Redesigning an antibody Fv against Acholeplasma ribonuclease P protein

The surface considered here lies on the protein component of Acholeplasma ribonuclease P, a tRNA-processing enzyme. It spans loops and neighbouring parts of helices and strands, mixing charged, polar and nonpolar side chains. All structures and outcomes below came from computation, not experiment.

Target sequence: MKRVYSIKSKNELDLVFKEKKSVGNGYFVIYFIPHETPHFKYAISIGKKFGNAVERNQAKRRLRYIVSNYSNYINPKYRFVIVVRPQSNLLPYDLIKENITKLLIKAKLIEKEAQN

Starting Fv: VH: DVQLQESGPSLVKPSQTLSLTCSVTGDSSRRLSVSWIRKFPGNRLEYMGYVSYIGETGYNPSLKSRISITRDTSKNQYYLDLNSVTTEDTATYYCANATLEYWGQGTLVTVSA VL: DIVLTQSPATLSVTPGNSVSLSCRASQSVNSRLHWYQQKSHESPRLLIKYASTLESGIPSRFRGRGRGTRFRLSINSVETEDFGMYFCQQTEGENFTFGGGTKLEIK

The two are predicted to dock like this:
């Protein structure tokens, strides 16, 4: 995913969390804020309780790939942060994608028809 | 409905700074980010850059040394400053929301001695 | 910069006929290509976003297709209000660029 799609500053991240709008489950939470840009912007947050650095980087790569597949459908009027909970570490890719897709739809960051 | 309106001088001398204002009215509950676009004689369009509602900017690399896009959210106004203009900066200037869905009417700026 | 080449430069058509406009990118823009209409004395109007998604309020006679470097805008049964300029724009690159436009005019 190109750098233009990444939230780059702590202040931007703090604004998303302070809005306190989120959807989530036992594996992931997606926080989001109304903030229009020419492209959507997002970040991935993974704590050390998830796993070691290799495991965290692998999870980030998988999530970036999933988000990139939706890049044409993601509502650019929002910014969002995907918070990865430790319980998701053992999920196979297809279940990660299913969980993330459902949460993106629930947050109205993509439309239901974008699943295909 | 969101409405955008450009205002500013229609004539600017070479080497001066071109300064334009975009005034936004309508449903102000939206947190708008604004892009500036210009159309040259001969129908060529150029994306100039944007400023987000929190002040983040992104500029066309070809303009980066001369351009500044700013905002005053208390007035719902967005500003374009283009330094050191030449006759090649003669164009119709538009403001729009960041995703280019809503456009102002445009304002013609001529750069001439 | 990613160069967008539109063809033809001018397209003359009798109302009721269908047309297809071309936009070619110098490198892949994936699906990050958008189409705008600009009539005389008006501002540009977004028609199609992300190659094929029709903007709300745009008539269904407009259709976009393409991916990568080759894109087309089709207008089925051209109406008199459709005459004007059409531009493609890409948002894949760091510098968002527009095509040179196609003028759609009455034959």
């Amino acid at each position: 995913m190109k750098r233009v799609y990444s939230i780059k500053s702590k202040n931007e991240l703090d604004l998303v969390f302070k809005e306190k709008k989120s959807v989530g489950n036992g594996y992931f939470v997606i926080y989001f804020i109304p903030h229009e840009t020419p492209h959507f912007k997002y970040a991935i947050s993974i704590g050390k309780k998830f796993g070691n650095a290799v495991e965290r980087n692998q999870a980030k790569r998988r999530l970036r790939y999933i988000v990139s597949n939706y890049s044409n459908y993601i509502n650019p009027k929002y910014r969002f942060v995907i918070v990865v909970r430790p319980q998701s570490n053992l999920l196979p890719y297809d279940l990660i994608k299913e969980n993330i897709t459902k949460l993106l739809i629930k947050a109205k960051l993509i439309e239901k028809e974008a699943q295909n | 409905d969101v409405q955008l309106q450009e205002s500013g001088p229609s004539l600017v001398k070479p080497s001066q700074t071109l300064s334009l204002t975009c005034s936004v009215t309508g449903d102000s509950s939206r947190r708008l980010s604004v892009s500036w676009i210009r159309k040259f004689p001969g129908n060529r369009l150029e994306y100039m850059g944007y400023v987000s509602y929190i002040g983040e900017t992104g500029y066309n690399p070809s303009l980066k040394s001369r351009i500044s896009i700013t905002r005053d959210t208390s007035k719902n106004q967005y500003y374009l400053d283009l330094n050191s203009v030449t006759t090649e900066d003669t164009a119709t200037y538009y403001c729009a929301n960041a995703t280019l869905e809503y456009w102002g009417q445009g304002t013609l700026v001529t750069v001439s001695a | 910069d990613i160069v967008l080449t539109q063809s033809p430069a001018t397209l003359s058509v009798t109302p009721g006929n269908s047309v297809s406009l071309s936009c070619r990118a110098s490198q892949s823009v994936n699906s990050r290509l958008h189409w705008y209409q600009q009539k005389s004395h008006e501002s540009p109007r977004l028609l199609i976003k992300y190659a094929s998604t029709l903007e709300s309020g745009i008539p269904s006679r407009f259709r976009g297709r393409g991916r990568g470097t080759r894109f087309r805008l089709s207008i089925n049964s051209v109406e008199t209000e459709d005459f004007g300029m059409y531009f493609c724009q890409q948002t894949e690159g760091e510098n968002f660029t527009f095509g040179g436009g196609t003028k759609l005019e009455i034959k």

HC and LC mark the binder's heavy and light chains, each numbered sequentially, and all other residues belong to the target. Each trial made replacements in the baseline, the best design up to that point. The starting Fv could not be placed on the target with confidence.

Trial 1. The model indicated that HC Arg31Lys/Tyr102Leu with LC Phe96Trp weakened the interface. The replacements kept a positive charge in CDR-H1, removed an aromatic ring from CDR-H3 and enlarged one in CDR-L3. Neither design had a reliable pose, so contacts could not explain the result. The starting Fv remained the baseline.

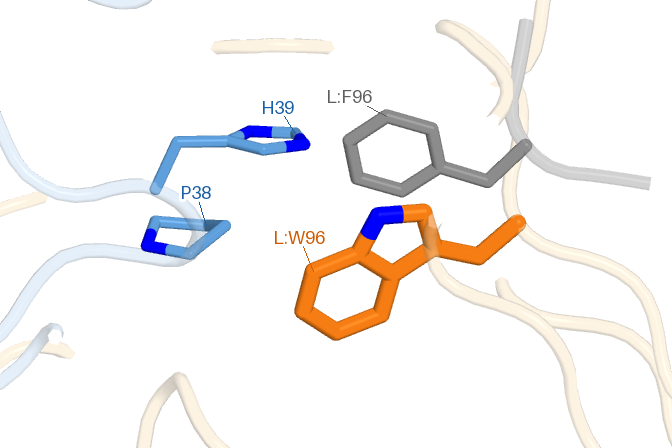
LC Phe96Trp is shown near target Pro38 and His39, with the old side chain gray, the new one orange and target residues blue. Each close-up shows one of several predicted models, with close polar atoms joined by dashes; the text counts only contacts that most of the models share.

Trial 2. With HC Tyr50His and LC Ser31Glu, predicted binding came out weaker than for the baseline. CDR-H2 received a smaller, more polar ring and CDR-L1 a negative charge. Placement was again too uncertain to suggest a cause, and both replacements were dropped.

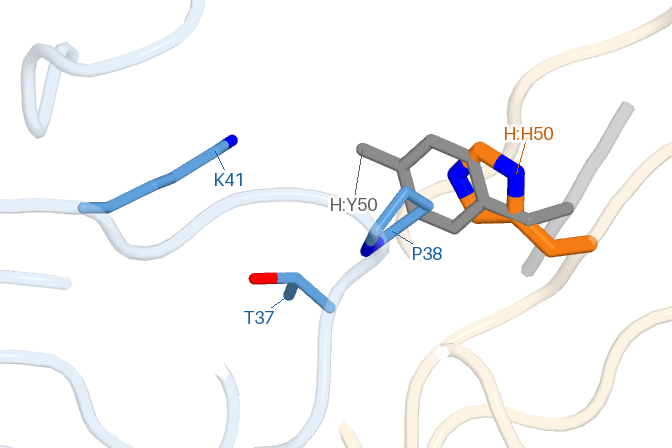
HC Tyr50His is shown with target Thr37, Pro38 and Lys41.

Trial 3. HC Ser33Gly/Tyr102Asp was modelled next, and it appeared to enhance binding. A defined pose emerged, in which HC Gly33 of CDR-H1 made a backbone hydrogen bond to target Glu36. Lacking a side chain, glycine may have let the two loops approach closely. HC Asp102 in CDR-H3 made no consistent contact, although an indirect contribution could not be excluded. Both entered the baseline.

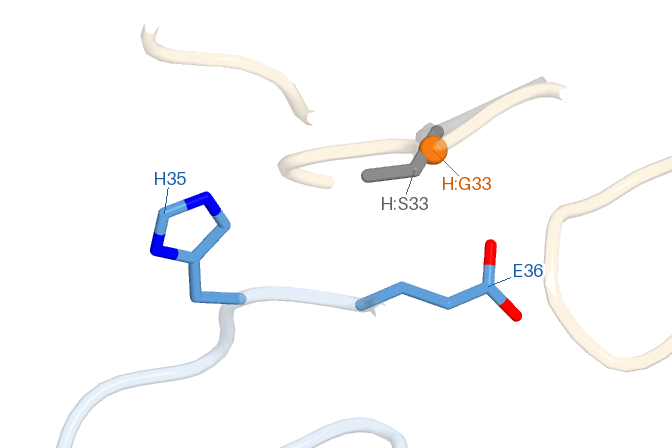
HC Ser33Gly is shown with target His35 and Glu36.

Trial 4. After LC Arg32His/Thr91Ser/Glu92Asp, the binder was predicted to hold the target more tightly. In CDR-L1, LC Arg32 had hydrogen-bonded to Ser71, whereas histidine lay against that residue and bonded to both it and Asn72. A compact polar ring plausibly suited these short polar side chains. In CDR-L3, LC Ser91 preserved a backbone hydrogen bond to His39. LC Asp92 kept the salt bridge to Lys2, though without the glutamate's packing and backbone bond in this model. Nearby, LC Gly93 gained a backbone bond to His39 and LC Glu94 settled against Val4. All three replacements were carried forward, their separate contributions unresolved.

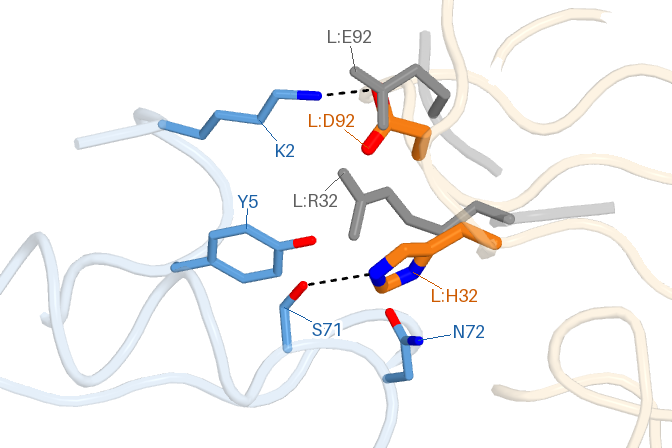
LC Arg32His/Glu92Asp is shown with target Lys2, Tyr5, Ser71 and Asn72.

Trial 5. For the binder carrying HC Arg31Tyr/Ile54Thr, the computed association was favored over the baseline. HC Tyr31 gave up the arginine's salt bridge to Glu19 but still rested on Pro34 and bonded to Glu36, backbone to backbone. In CDR-H2, HC Thr54 touched His35 as isoleucine had. HC Tyr53 gained contact with His35, and HC Ala98 gained a backbone hydrogen bond to Glu36. Better seating on this target loop may have outweighed the lost charge pair. Both replacements joined the baseline.

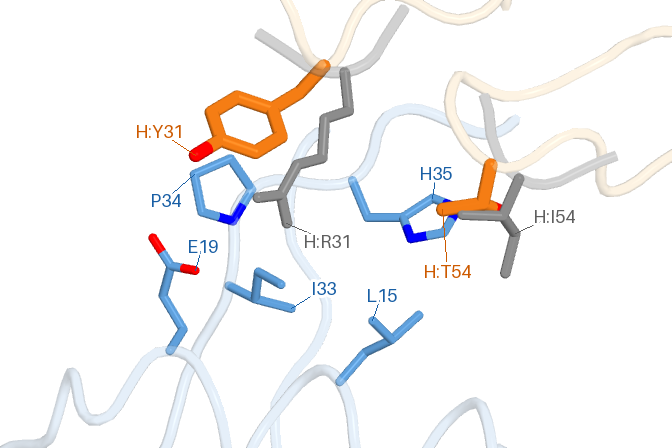
HC Arg31Tyr/Ile54Thr is shown with target Glu19, Pro34 and His35.

Trial 6. According to the model, HC Gly33Pro with LC Asp92Pro/Phe96Trp greatly weakened the interface, and no dependable pose remained. In the baseline, HC Gly33 bonded to Glu36, LC Phe96 lay against Pro38 and His39, and LC Asp92 engaged Lys2 through packing, a backbone bond and a salt bridge. Proline restricts the backbone and has neither an amide hydrogen nor a charge, while tryptophan needs extra room. Any of the three could have been responsible, and none was kept.

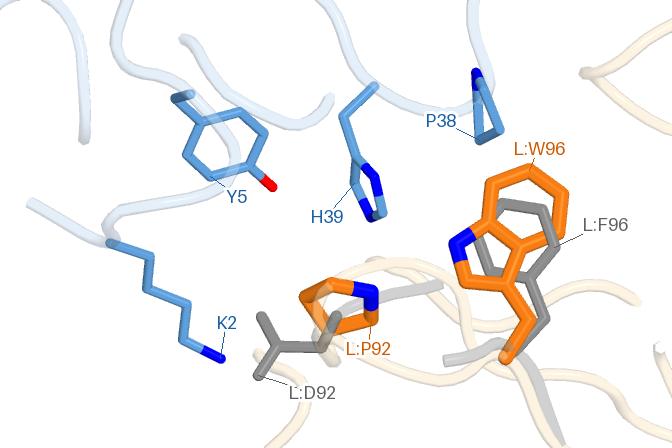
LC Asp92Pro/Phe96Trp is overlaid on the baseline pose beside target Lys2, Pro38 and His39.

Trial 7. With HC Leu32Val/Gly33His, predicted binding came out far weaker, and the Fv could no longer be placed reliably. HC Leu32 had only grazed Glu36, whereas HC Gly33 had bonded to it through the backbone. Crowding by the histidine ring was therefore the likelier cause, though it was not tested alone. The baseline stood.

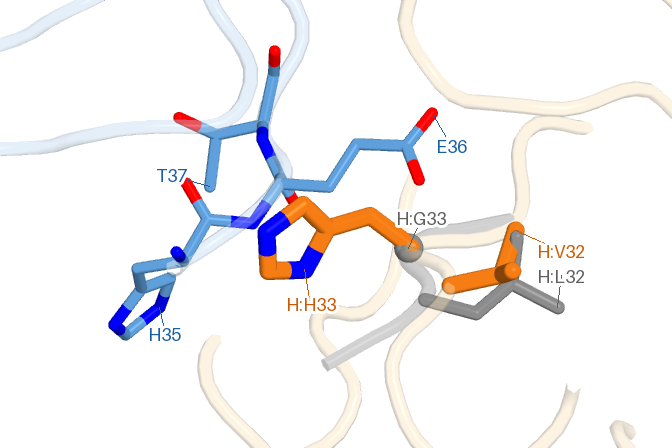
HC Leu32Val/Gly33His is overlaid on the baseline pose beside target His35, Glu36 and Thr37.

Trial 8. HC Leu32Val/Asn97Asp with LC Ser91Thr appeared in the model to impair binding severely. HC Val32 still skimmed Glu36, and LC Thr91 still bonded to His39. In CDR-H3, however, HC Asn97 had hydrogen-bonded to Glu36, and aspartate now pressed a like charge against it while forming a salt bridge to Lys77. The backbone bonds from HC Ala98 to Glu36 and from LC Gly93 to His39 disappeared. New hydrogen bonds to Glu36, Asn72 and Tyr5 from elsewhere did not compensate. Repulsion was a plausible cause, and the variant was discarded.

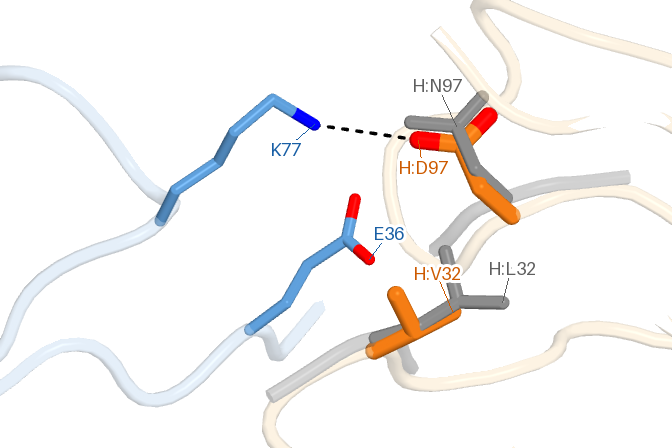
HC Leu32Val/Asn97Asp is shown with target Glu36 and Lys77.

Trial 9. After HC Glu56Trp/Ala98Gly, the binder was expected to hold the target far more loosely, and its position became uncertain. HC Glu56 in CDR-H2, although close to the like-charged Glu12, had formed salt bridges with Lys41 and Arg79, which tryptophan cannot do. HC Ala98 had nestled against Glu36, Thr37 and Pro38, and glycine removed its methyl group and loosened the backbone. Either loss might have sufficed, and neither replacement was retained.

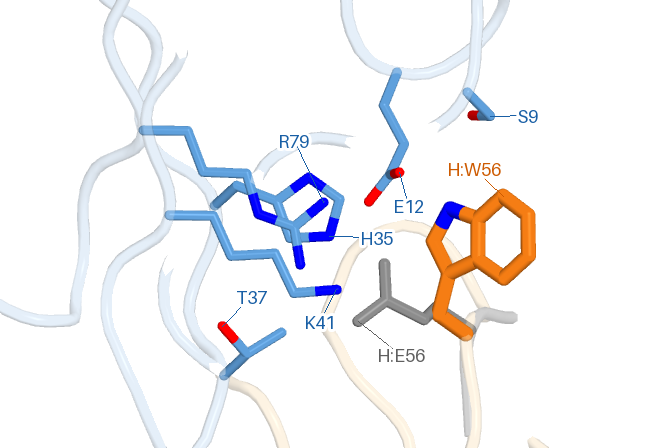
HC Glu56Trp is overlaid on the baseline pose beside target Glu12, Lys41 and Arg79.

Trial 10. For the binder carrying HC Ser29Thr/Asp102Tyr and LC Gly93Asp, the computed association was strongly disfavored. Neither HC position touched the target consistently, before or after. LC Asp93 lost the glycine's backbone bond to His39, and LC Ser91 and LC Phe96 also lost their contacts with that histidine. The bond from HC Ala98 to Glu36 went too. CDR-L3 may have needed glycine's flexibility to fit around His39, though an indirect HC effect remained possible. The baseline was unchanged.

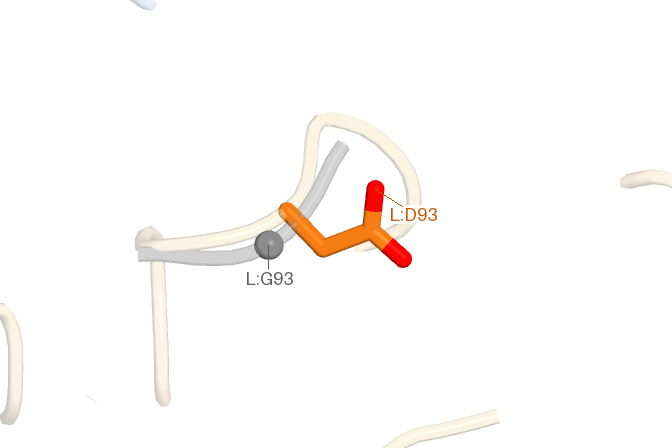
LC Gly93Asp is shown, with no target residue near enough to be drawn.

Trial 11. The model indicated that HC Thr99Asp with LC Tyr50Ile/Gly93Pro sharply weakened the interface, leaving no trustworthy pose. HC Thr99 had rested against Pro38 and Pro76, a nonpolar setting probably ill suited to a carboxylate. LC Tyr50 in CDR-L2 had covered Asn72 with a flat ring that isoleucine lacks. Proline may also have distorted the backbone through which LC Gly93 reached His39. These effects could not be separated, and all three replacements were dropped.

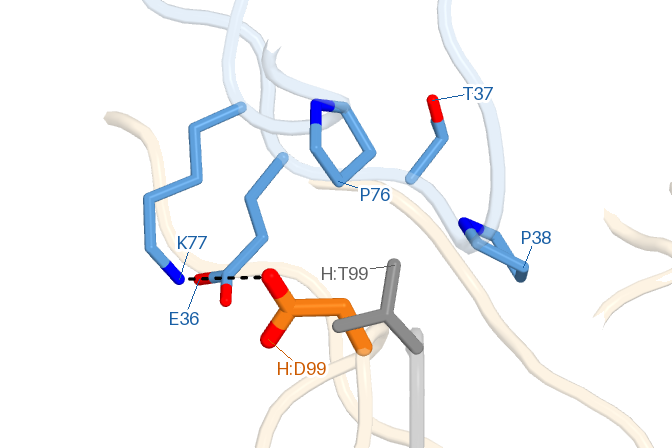
HC Thr99Asp is shown with target Glu36, Pro38 and Pro76.

Trial 12. With LC Ser31Lys/Asp92Ala/Gly93Lys, predicted binding came out much weaker. LC Ser31 had brushed Asn72, but neither new lysine found a steady partner. LC Ala92 lost every contact with Lys2 and merely grazed Asn72. Hydrogen bonds from LC Ser91 and position 93 to His39, LC His32 to Ser71, and HC Ala98 to Glu36 all vanished. Removing an acid and adding two bases near Lys2's side of the site may have displaced the light chain, as may the loss of glycine. The variant was set aside.

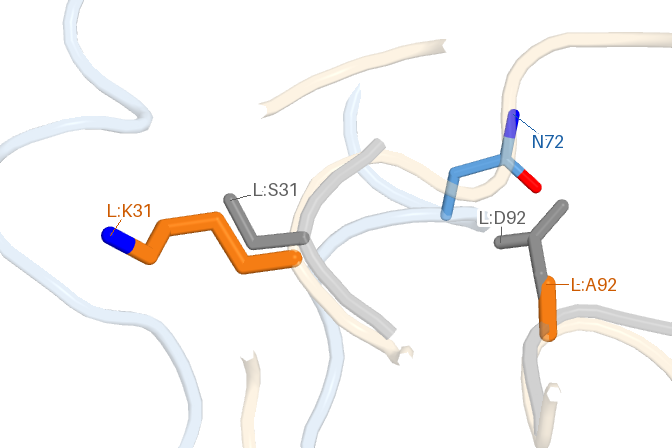
LC Ser31Lys/Asp92Ala is shown near target Asn72, with the baseline binder overlaid on the variant's pose.

Trial 13. When HC Tyr31Val/Gly33Glu was modelled, it appeared to impair binding greatly, and no clear placement was found. Valine offered less surface than the tyrosine that had lain on Pro34. Glutamate brought bulk and negative charge to the spot where HC Gly33 had approached Glu36. This fitted the view that the position had little room, although valine could have contributed. The baseline was retained.

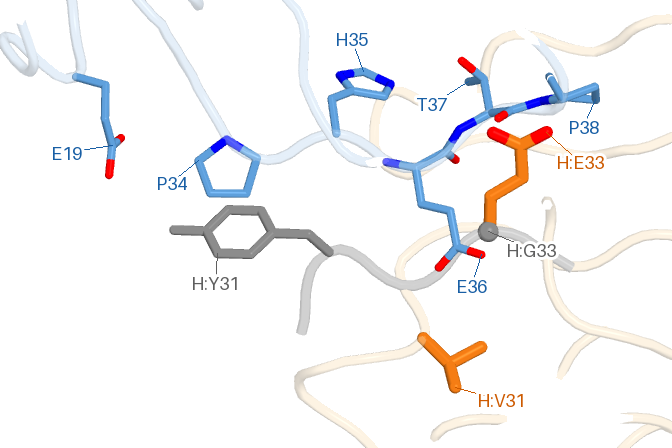
HC Tyr31Val/Gly33Glu is overlaid on the baseline pose beside target Pro34, His35 and Glu36.

Trial 14. After HC Asn97Arg and LC Glu94Arg, the binder was predicted to hold the target more loosely. HC Arg97 turned the asparagine's hydrogen bond to Glu36 into a salt bridge, but sat near the like-charged Lys77. HC Gly33 and HC Ala98 lost their backbone bonds to Glu36, and the alanine no longer packed against it, although HC Tyr31 gained a bond to Glu19. LC Arg94 only skimmed Val4 and His39, where glutamate had rested on Val4. Taken with trial 8, this suggested that either charge at HC position 97 met one partner and one repelling neighbour. Neither replacement was kept.

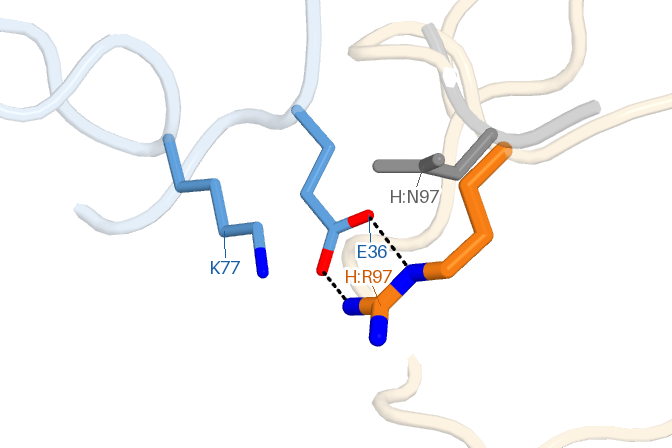
HC Asn97Arg is shown with target Glu36 and Lys77.

Trial 15. For the binder carrying HC Tyr50Pro/Tyr53Asp/Asn97Thr, the computed association was heavily disfavored, and the pose was indeterminate. Two CDR-H2 rings were removed: HC Tyr50 had covered Thr37 and Pro38, and HC Tyr53 had lain against His35. Threonine, though neutral, may have been too short to reproduce the bond from HC Asn97 to Glu36. No single replacement could be blamed, and the baseline stood.

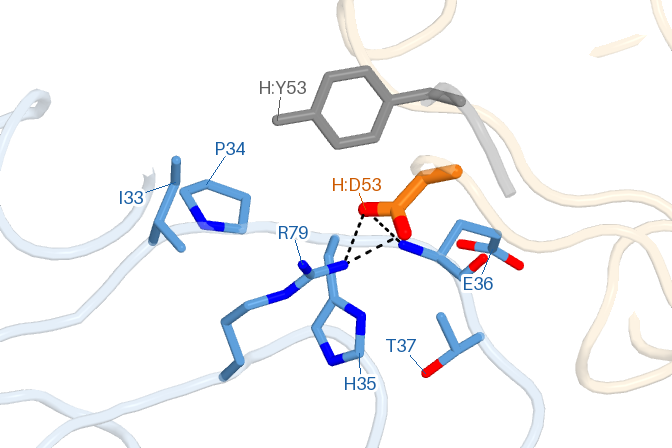
HC Tyr53Asp is shown with target Pro34, His35 and Glu36.

The best design overall came from trial 5 and combined HC Arg31Tyr/Ser33Gly/Ile54Thr/Tyr102Asp with LC Arg32His/Thr91Ser/Glu92Asp. It had a confidently modelled interface and was predicted to bind far better than the starting Fv.

Final Fv: VH: DVQLQESGPSLVKPSQTLSLTCSVTGDSSRYLGVSWIRKFPGNRLEYMGYVSYTGETGYNPSLKSRISITRDTSKNQYYLDLNSVTTEDTATYYCANATLEDWGQGTLVTVSA VL: DIVLTQSPATLSVTPGNSVSLSCRASQSVNSHLHWYQQKSHESPRLLIKYASTLESGIPSRFRGRGRGTRFRLSINSVETEDFGMYFCQQSDGENFTFGGGTKLEIK

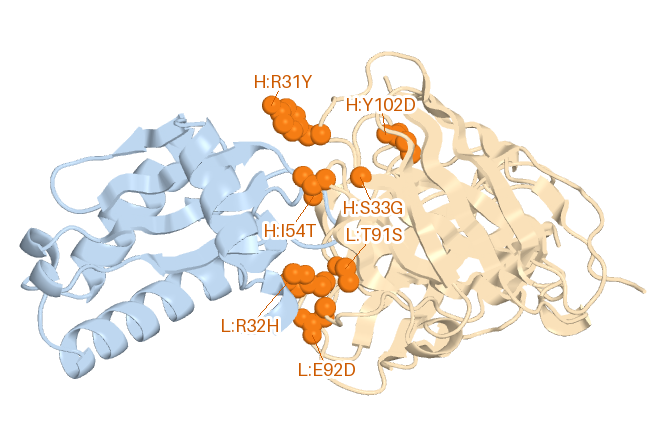
The final complex is shown with the target pale blue, the binder pale orange and side chains differing from the start as orange spheres.

The predictions favored a close fit along the target stretch from Pro34 to His39, although grouped replacements left each individual preference an inference. Small residues supplied backbone hydrogen bonds, HC Gly33 and HC Ala98 to Glu36, and LC Ser91 and LC Gly93 to His39. Aromatic rings at HC positions 31, 50 and 53 and LC position 96 covered this stretch, with HC Ser52 and HC Thr54 meeting His35 and HC Thr99 lying against Pro38 and Pro76. Neutral HC Asn97 suited the space between Glu36 and Lys77.

Around this core, the models favored acids facing the target's bases: HC Glu56 toward Lys41 and Arg79, HC Glu101 toward Lys77, and LC Asp92 toward Lys2. The polar rings of LC His32 and LC Tyr50 suited Ser71 and Asn72. The changes they argued against were bulk or proline at either glycine, charge at HC positions 97 and 99, loss of the aromatic cover or paired acids, and new salt bridges gained at the expense of backbone hydrogen bonds.